Side-chain substitutions in a minibinder for a HypC/HybG/HupF family chaperone

The starting design was a helical minibinder of 86 residues, and the predictions gave it no settled place on its target, a bacterial hydrogenase formation chaperone of the HypC/HybG/HupF family. All the structures and outcomes described here were computed, and none was measured.

Target sequence: MCLSIPGKLIEITSDIDPLFRTGKVSFEGVNKEVNLTMVPEAKIGDYVLVHVGTAIGTIDEDEAQKTFQLLKEMGELEDEDFKNWAARSDEKG

Starting binder sequence: SSFFFRNMSRKEMAEFLMKKLRRRLRIVRREIRRIGPAGLSESFIDRVVEIVQVAQDIKMNFKNGRYDEVERNVKRADRLLDELEQ

The two are predicted to dock like this:
């Protein structure tokens, strides 16, 4: 059971080492540090699909919205553990 | 000097292994882009995440001078990559 969450890439925070590329991703306005090693083509403003702190691919805005809506309908975004994880992000990049 | 031929430092070996791993990861990144994230199986995604986590361990161990751990990490990443290519 894998939960992958779409988010918007808003900042590239480290790009010096190809093994350790990172960026800040916004999930409904909550910012999280995400590993971007697998998405070298991702640019600020792009949506990425994130699984366990790692972006596994890019996804267009329409598909990101559909995925988000599905997760809401399944109760996955209303789960207290998910809300706590999402709400605990520091906004400083 | 002759000691570089016979006694490559553990740091130099770790750097060499990391270069090789970076090349293999580029192949994985191309494959993900070709298939698209919606086309990836759950087991493929889990394997990629595990490889990335090993890569984070490599960075930490290299920074801390634990080059024998880097070698072990690369071997694990290589095994995961081998399984991924099946």
């Amino acid at each position: 059971m894998c939960l992958s969450i779409p988010g918007k890439l808003i900042e590239i925070t480290s790009d010096i080492d190809p093994l350790f590329r990172t960026g800040k991703v916004s999930f409904e306005g909550v910012n999280k540090e995400v590993n971007l090693t697998m998405v070298p083509e991702a640019k600020i403003g792009d949506y990425v699909l994130v699984h366990v702190g790692t972006a596994i691919g890019t996804i267009d805005e329409d598909e990101a919205q559909k995925t988000f809506q599905l997760l809401k309908e399944m109760g996955e975004l209303e789960d207290e553990d998910f809300k706590n994880w999402a709400a605990r992000s520091d906004e400083k990049g | 000097s002759s000691f570089f031929f016979r006694n490559m430092s553990r740091k130099e070996m770790a750097e060499f292994l990391m270069k090789k791993l970076r090349r293999r990861l580029r192949i994985v990144r191309r494959e993900i882009r070709r298939i698209g994230p919606a086309g990836l199986s759950e087991s493929f995604i889990d394997r990629v995440v595990e490889i990335v986590q090993v890569a984070q361990d490599i960075k930490m161990n290299f920074k801390n001078g634990r080059y024998d751990e880097v070698e072990r990490n690369v071997k694990r990443a290589d095994r995961l990559l081998d399984e991924l290519e099946q």

Each trial made one or more substitutions in the best design so far, called the reference, and was compared with it. At the outset, the reference was the starting design.

The first trial changed Glu42 to Phe in the binder's second helix, putting an aromatic ring in place of an acid with no dependable partner on the target. Predicted binding stayed about the same. The binder's placement remained uncertain, so there were no contacts to interpret, and the substitution was not kept.

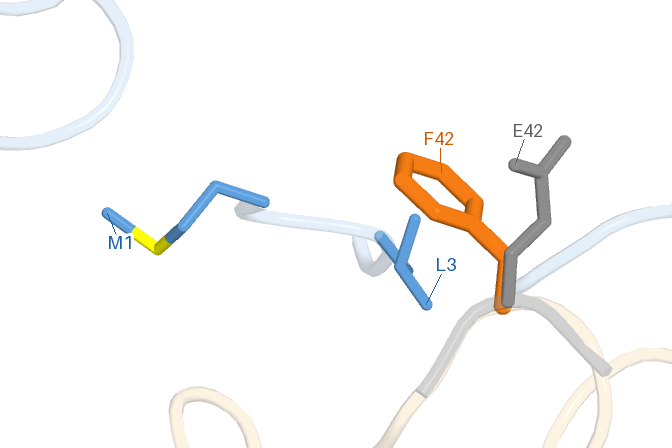
Glu42 to Phe, with the old binder laid onto the new pose, the old side chain in gray, the new one in orange, and target residues Met1 and Leu3 in blue. These views use one predicted model apiece and draw its polar contacts as dashes; the discussion ignores those that don't recur across predictions.

The second trial changed Arg29 to Leu in the binder's first helix, where the arginine likewise had no assignable contacts. This was predicted to impair binding and was dropped. A long, charged side chain had become a branched hydrophobic one, but with the binder still unplaced, the cause of the loss was unclear.

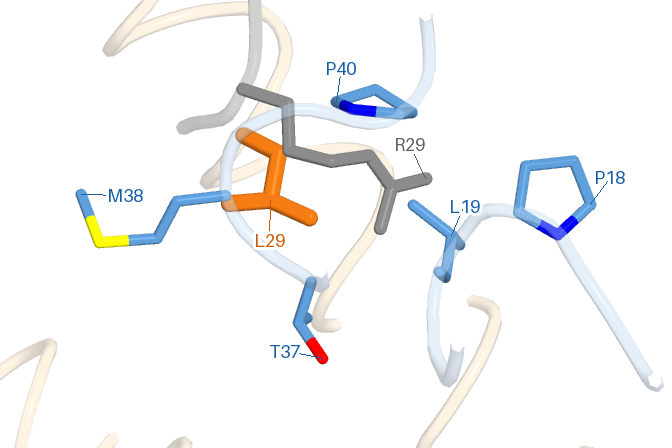
Arg29 to Leu, shown with target residues Pro18, Leu19, Thr37, Met38 and Pro40.

Next came Val49 to Lys, which put a positive charge on the binder's second helix in place of a small hydrophobic residue with no established partner. It made little difference to predicted binding. No reliable arrangement of the two proteins emerged, and the valine stayed.

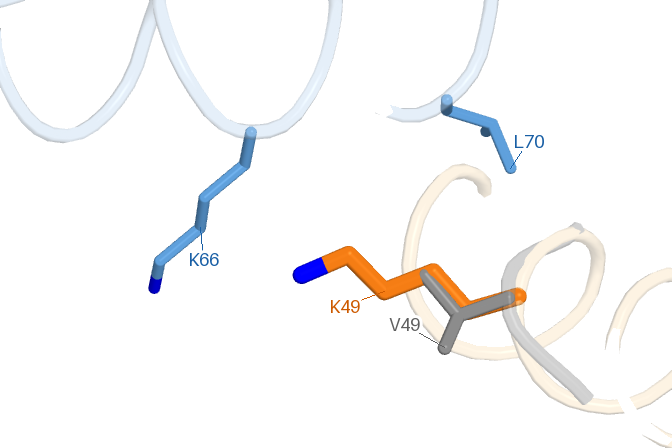
Val49 to Lys, with the old binder overlaid on the new pose and target residues Lys66 and Leu70 drawn.

The fourth trial shortened two side chains in the binder's first helix, Leu25 to Ala and Ile32 to Val, neither of which had defined target contacts. Together they were predicted to diminish binding, and they were discarded. The pose was again uncertain. Lost hydrophobic packing was a possible cause, but this trial could not say at which position.

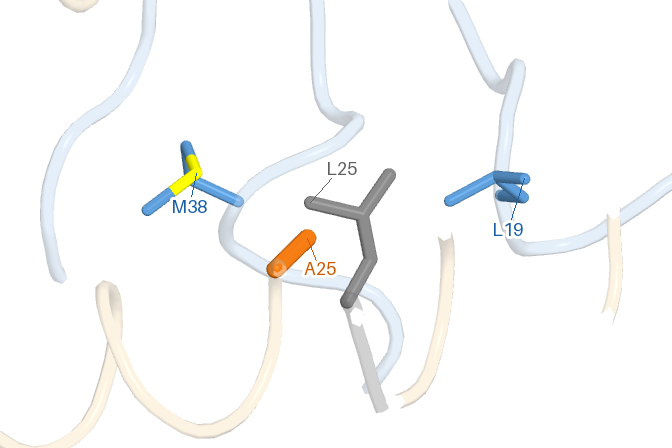
Leu25 to Ala, shown with target residues Leu19 and Met38.

The fifth trial made Ile32 to Val alone in the starting design. Predicted binding was essentially unchanged, so the reference stood, although the new valine did rest against the target's Met38. Since losing a methyl group here was tolerated, the preceding loss probably came from Leu25 to Ala, alone or in combination.

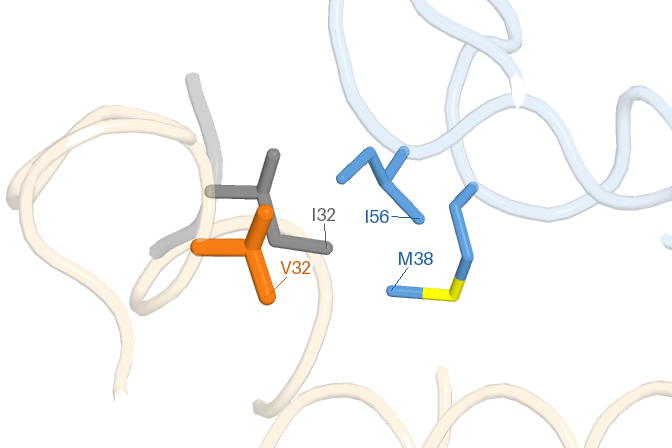
Ile32 to Val, shown with target residues Met38 and Ile56.

The sixth trial returned to the unassigned glutamate of the binder's second helix with Glu42 to Ile. The substitution was predicted neither to improve nor to impair binding, and it was left behind. The isoleucine made no consistent contact with the target, which suggested that its hydrophobic surface had nothing to cover.

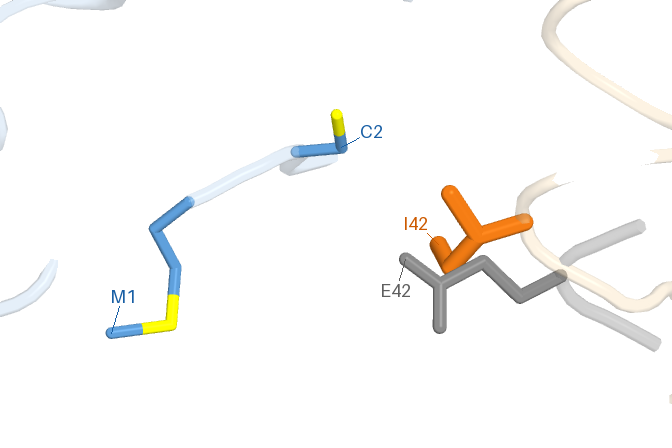
Glu42 to Ile, shown with target residues Met1 and Cys2.

In the seventh trial, Val52 to Glu placed an acid farther along the same helix, where the valine's partners were still unknown. Binding was predicted to diminish, and the valine was retained. No trustworthy pose was available to explain this, though a charge would be costly if the position had to be buried.

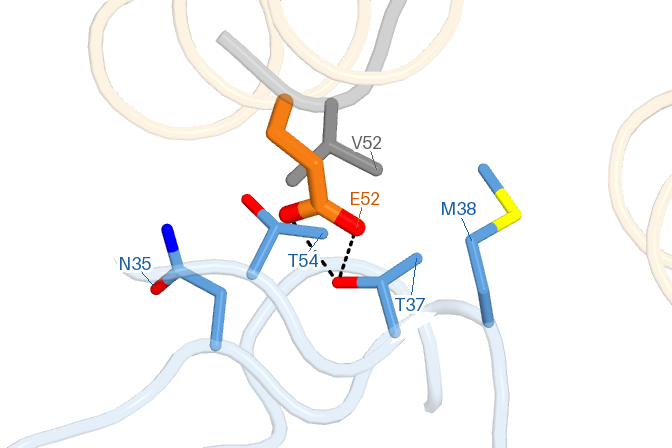
Val52 to Glu, shown with target residues Asn35, Thr37, Met38 and Thr54.

The eighth trial, Glu42 to Lys, reversed the charge of a binder residue that still had no known partner. Predicted binding held level, the placement stayed unresolved, and the reference was unchanged. With acidic, aromatic, aliphatic and basic residues all faring alike, position 42 seemed to matter little in the starting design.

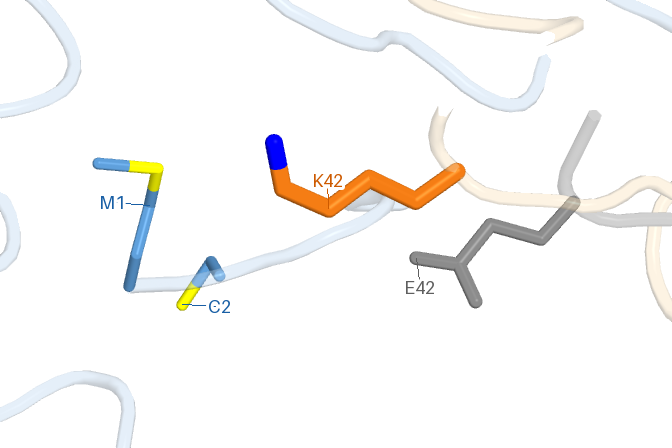
Glu42 to Lys, shown with target residues Met1 and Cys2.

The ninth trial changed Ile45 to Met in the binder's second helix, where no contacts could be assigned to the isoleucine. This was predicted to improve binding greatly, and the variant became the reference. The binder now took a defined position, with Met45 nestled against the target's Ser4, His51 and Ile56. Isoleucine branches next to the backbone, whereas methionine is longer, unbranched and flexible. That reach probably let it fit against the target's strands at His51 and Ile56, an example of how much shape can matter between two hydrophobic residues of similar size.

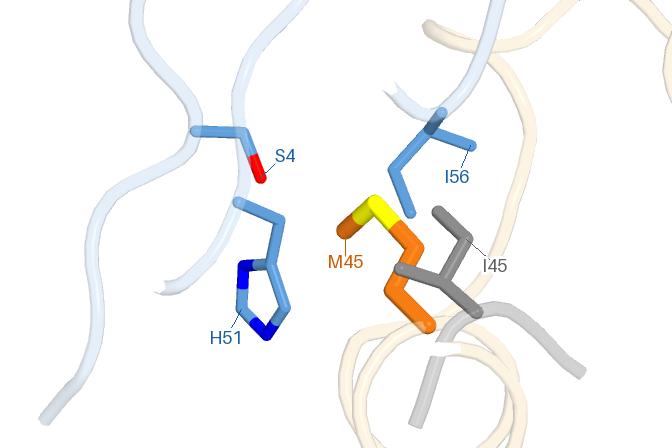
Ile45 to Met, shown with target residues Ser4, His51 and Ile56.

On this new reference, the tenth trial made Leu25 to Ala, trimming a first-helix residue that only grazed the target's Leu19 and Met38. The substitution was predicted to impair binding and was rejected. The alanine had no lasting contact with the target. The leucine's light contacts may have mattered, or it may have supported the binder's own helices, and either reading would fit the fourth trial too.

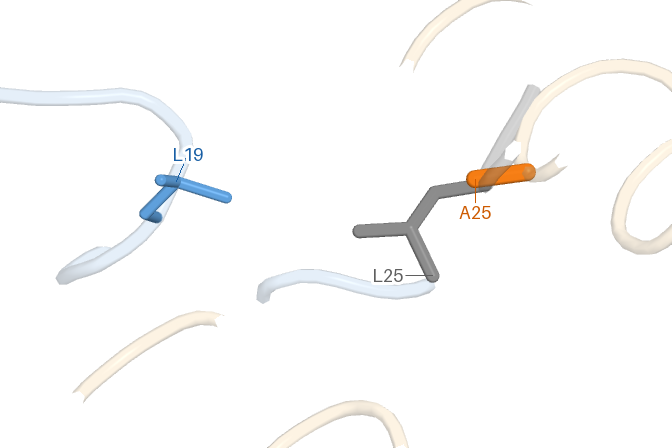
Leu25 to Ala, shown with target residue Leu19.

The eleventh trial changed Ala38 to Leu in the loop between the binder's first two helices, where the alanine just brushed the target's Leu49 and Glu63. It was predicted to boost binding and was carried forward with Met45. The leucine lay against the target's Leu49, Ile59, Glu63 and Thr67, spanning a strand and a helix, and probably filled space that a methyl group could not. Elsewhere, a salt bridge between the binder's Lys59 and the target's Asp17 disappeared, a loss apparently outweighed by the added packing.

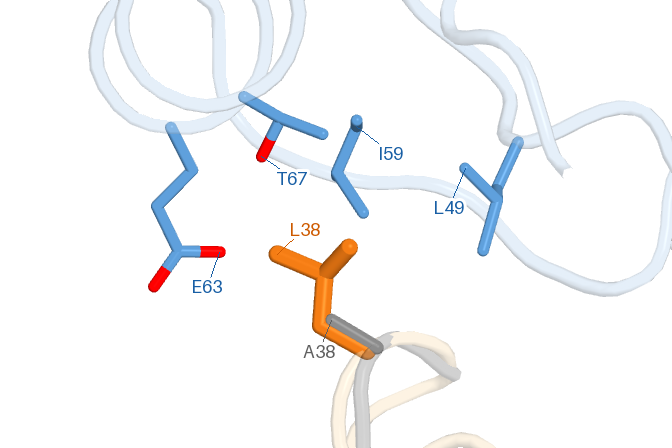
Ala38 to Leu, shown with target residues Leu49, Ile59, Glu63 and Thr67.

The twelfth trial paired Arg29 to Val in the binder's first helix with Ala55 to Ile in its second. The arginine had leaned on the target's Met38 and Pro40, while the alanine scarcely reached the target's Leu19. The pair was predicted to improve binding, and both substitutions entered the reference.

Val29 kept the arginine's partners, and Ile55 settled against the target's Leu19 and Phe20. The binder's Met18 and Ile58 also gained contact with Phe20, and its Arg22 formed a salt bridge with the target's Asp17. Better coverage of this hydrophobic target loop was a plausible reason, but neither substitution was tried alone, so neither could take the credit. Nor was removing the charge at position 29 helpful in every setting, since leucine there had set the starting design back.

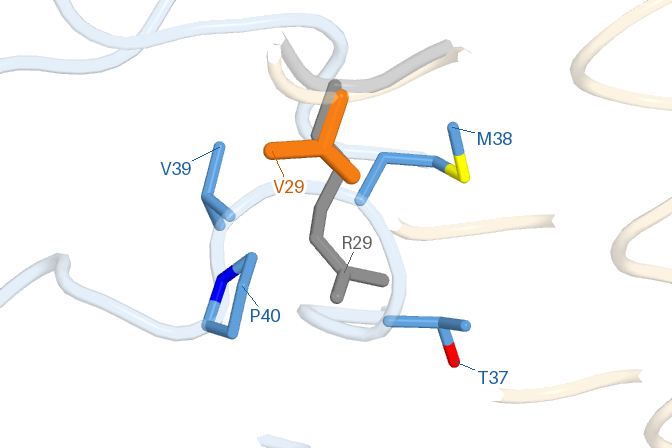
Arg29 to Val, shown with target residues Thr37, Met38, Val39 and Pro40.

The thirteenth trial changed Arg22 to Leu in the binder's first helix. Besides pairing with the target's Asp17, the arginine had touched Pro18 and Leu19 in the same loop. Predicted binding hardly moved, and the arginine was kept. Leucine preserved the contacts with Pro18 and Leu19 without the salt bridge, while the binder's Val52 lost touch with the target's Met38. The charge pair may have contributed little, as is common when water competes for both partners.

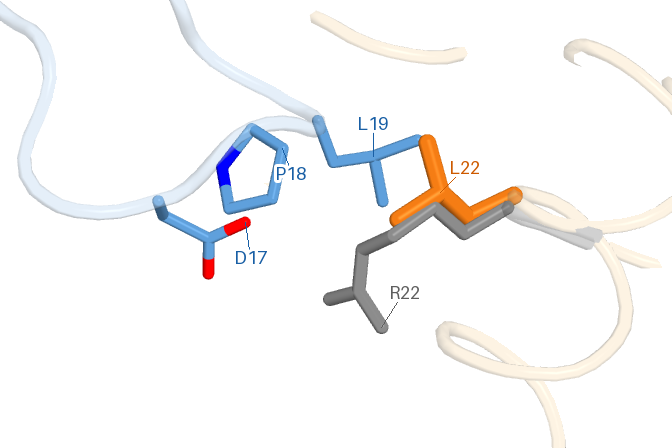
Arg22 to Leu, shown with target residues Asp17, Pro18 and Leu19.

The fourteenth trial combined Arg26 to Glu in the binder's first helix with Val48 to Ile in its second. The arginine had no regular target partner, and the valine sat against the target's Met38 and Ile56. No clear change in binding was predicted, so neither was adopted. Glu26 also found no partner, Ile48 touched the same residues as the valine, and the binder's Val52 again parted from the target's Met38. Position 48 appeared to accommodate an extra methyl group, although offsetting effects of the two substitutions could not be excluded.

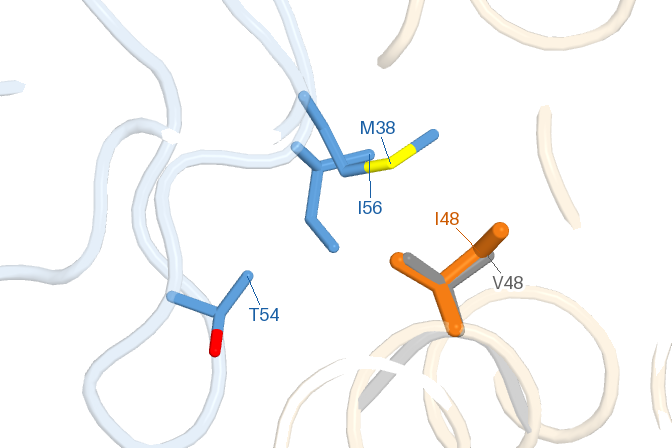
Val48 to Ile, shown with target residues Met38, Thr54 and Ile56.

The fifteenth trial made Phe4 to Ala in the loop near the binder's amino terminus, removing a ring that had no persistent contact with the target. This left predicted binding much as it was, and the reference stood. The alanine did not engage the target either, consistent with a position outside the interface.

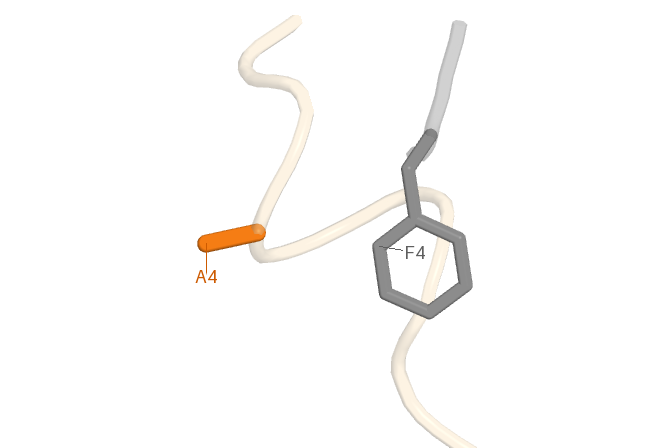
Phe4 to Ala, with the old binder overlaid on the new pose and no target residue near enough to draw.

The sixteenth trial joined Ile32 to Val with Val48 to Phe. In the reference, both binder residues pressed on the target's Ile56, and Val48 also met its Met38. The combination was predicted to impair binding severely and was discarded. The binder no longer had a reliable position on the target. A phenyl ring may have been too bulky for a site that accepted valine and isoleucine. Still, Val48 to Phe was never tried alone, and Ile32 to Val had been neutral only in the starting design, so the cause remained uncertain.

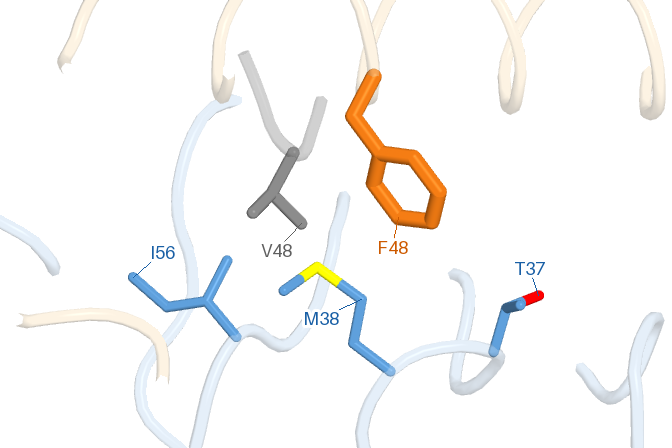
Val48 to Phe, shown with target residues Thr37, Met38 and Ile56.

The best design overall came from the twelfth trial and carried Arg29 to Val, Ala38 to Leu, Ile45 to Met and Ala55 to Ile. It was predicted to bind far better than the starting design, with a confidently modelled interface.

Final binder sequence: SSFFFRNMSRKEMAEFLMKKLRRRLRIVVREIRRIGPLGLSESFMDRVVEIVQVIQDIKMNFKNGRYDEVERNVKRADRLLDELEQ

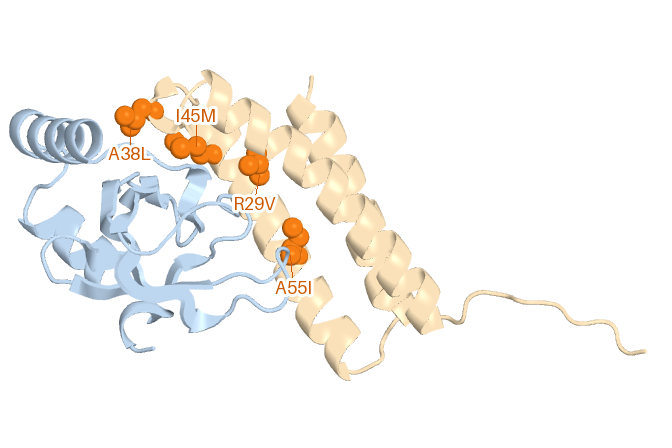
The whole final complex, with the target in pale blue, the binder in pale orange, and the side chains that differ from the start as orange spheres.

Against this target, the predictions favored hydrophobic side chains of the appropriate shape. The clearest preferences were a flexible methionine at binder position 45, against the target's His51 and Ile56, and a leucine at binder position 38, against the target's Leu49, Ile59 and Glu63. The binder's compact, branched Val28, Val29, Ile32, Val48 and Val52 covered the target's Met38 and Ile56, while its Met18, Ile55 and Ile58 gathered around the target's Leu19 and Phe20. Val29 and Ile55 were favored as a pair.

Polar contacts accompanied this packing, linking the binder's Arg22, Arg33 and Asp46 to the target's Asp17, Glu41 and His51, respectively. Of those binder residues only Arg22 was varied, and leucine served about as well. Nothing was gained by the substitutions at binder positions 4 and 42. The predictions argued against shrinking Leu25 to alanine, against phenylalanine at 48 together with valine at 32, and, at least in the starting design, against glutamate at 52 or leucine at 29. They favored added reach where a side chain fell just short of the target, and compact residues where the fit was already close.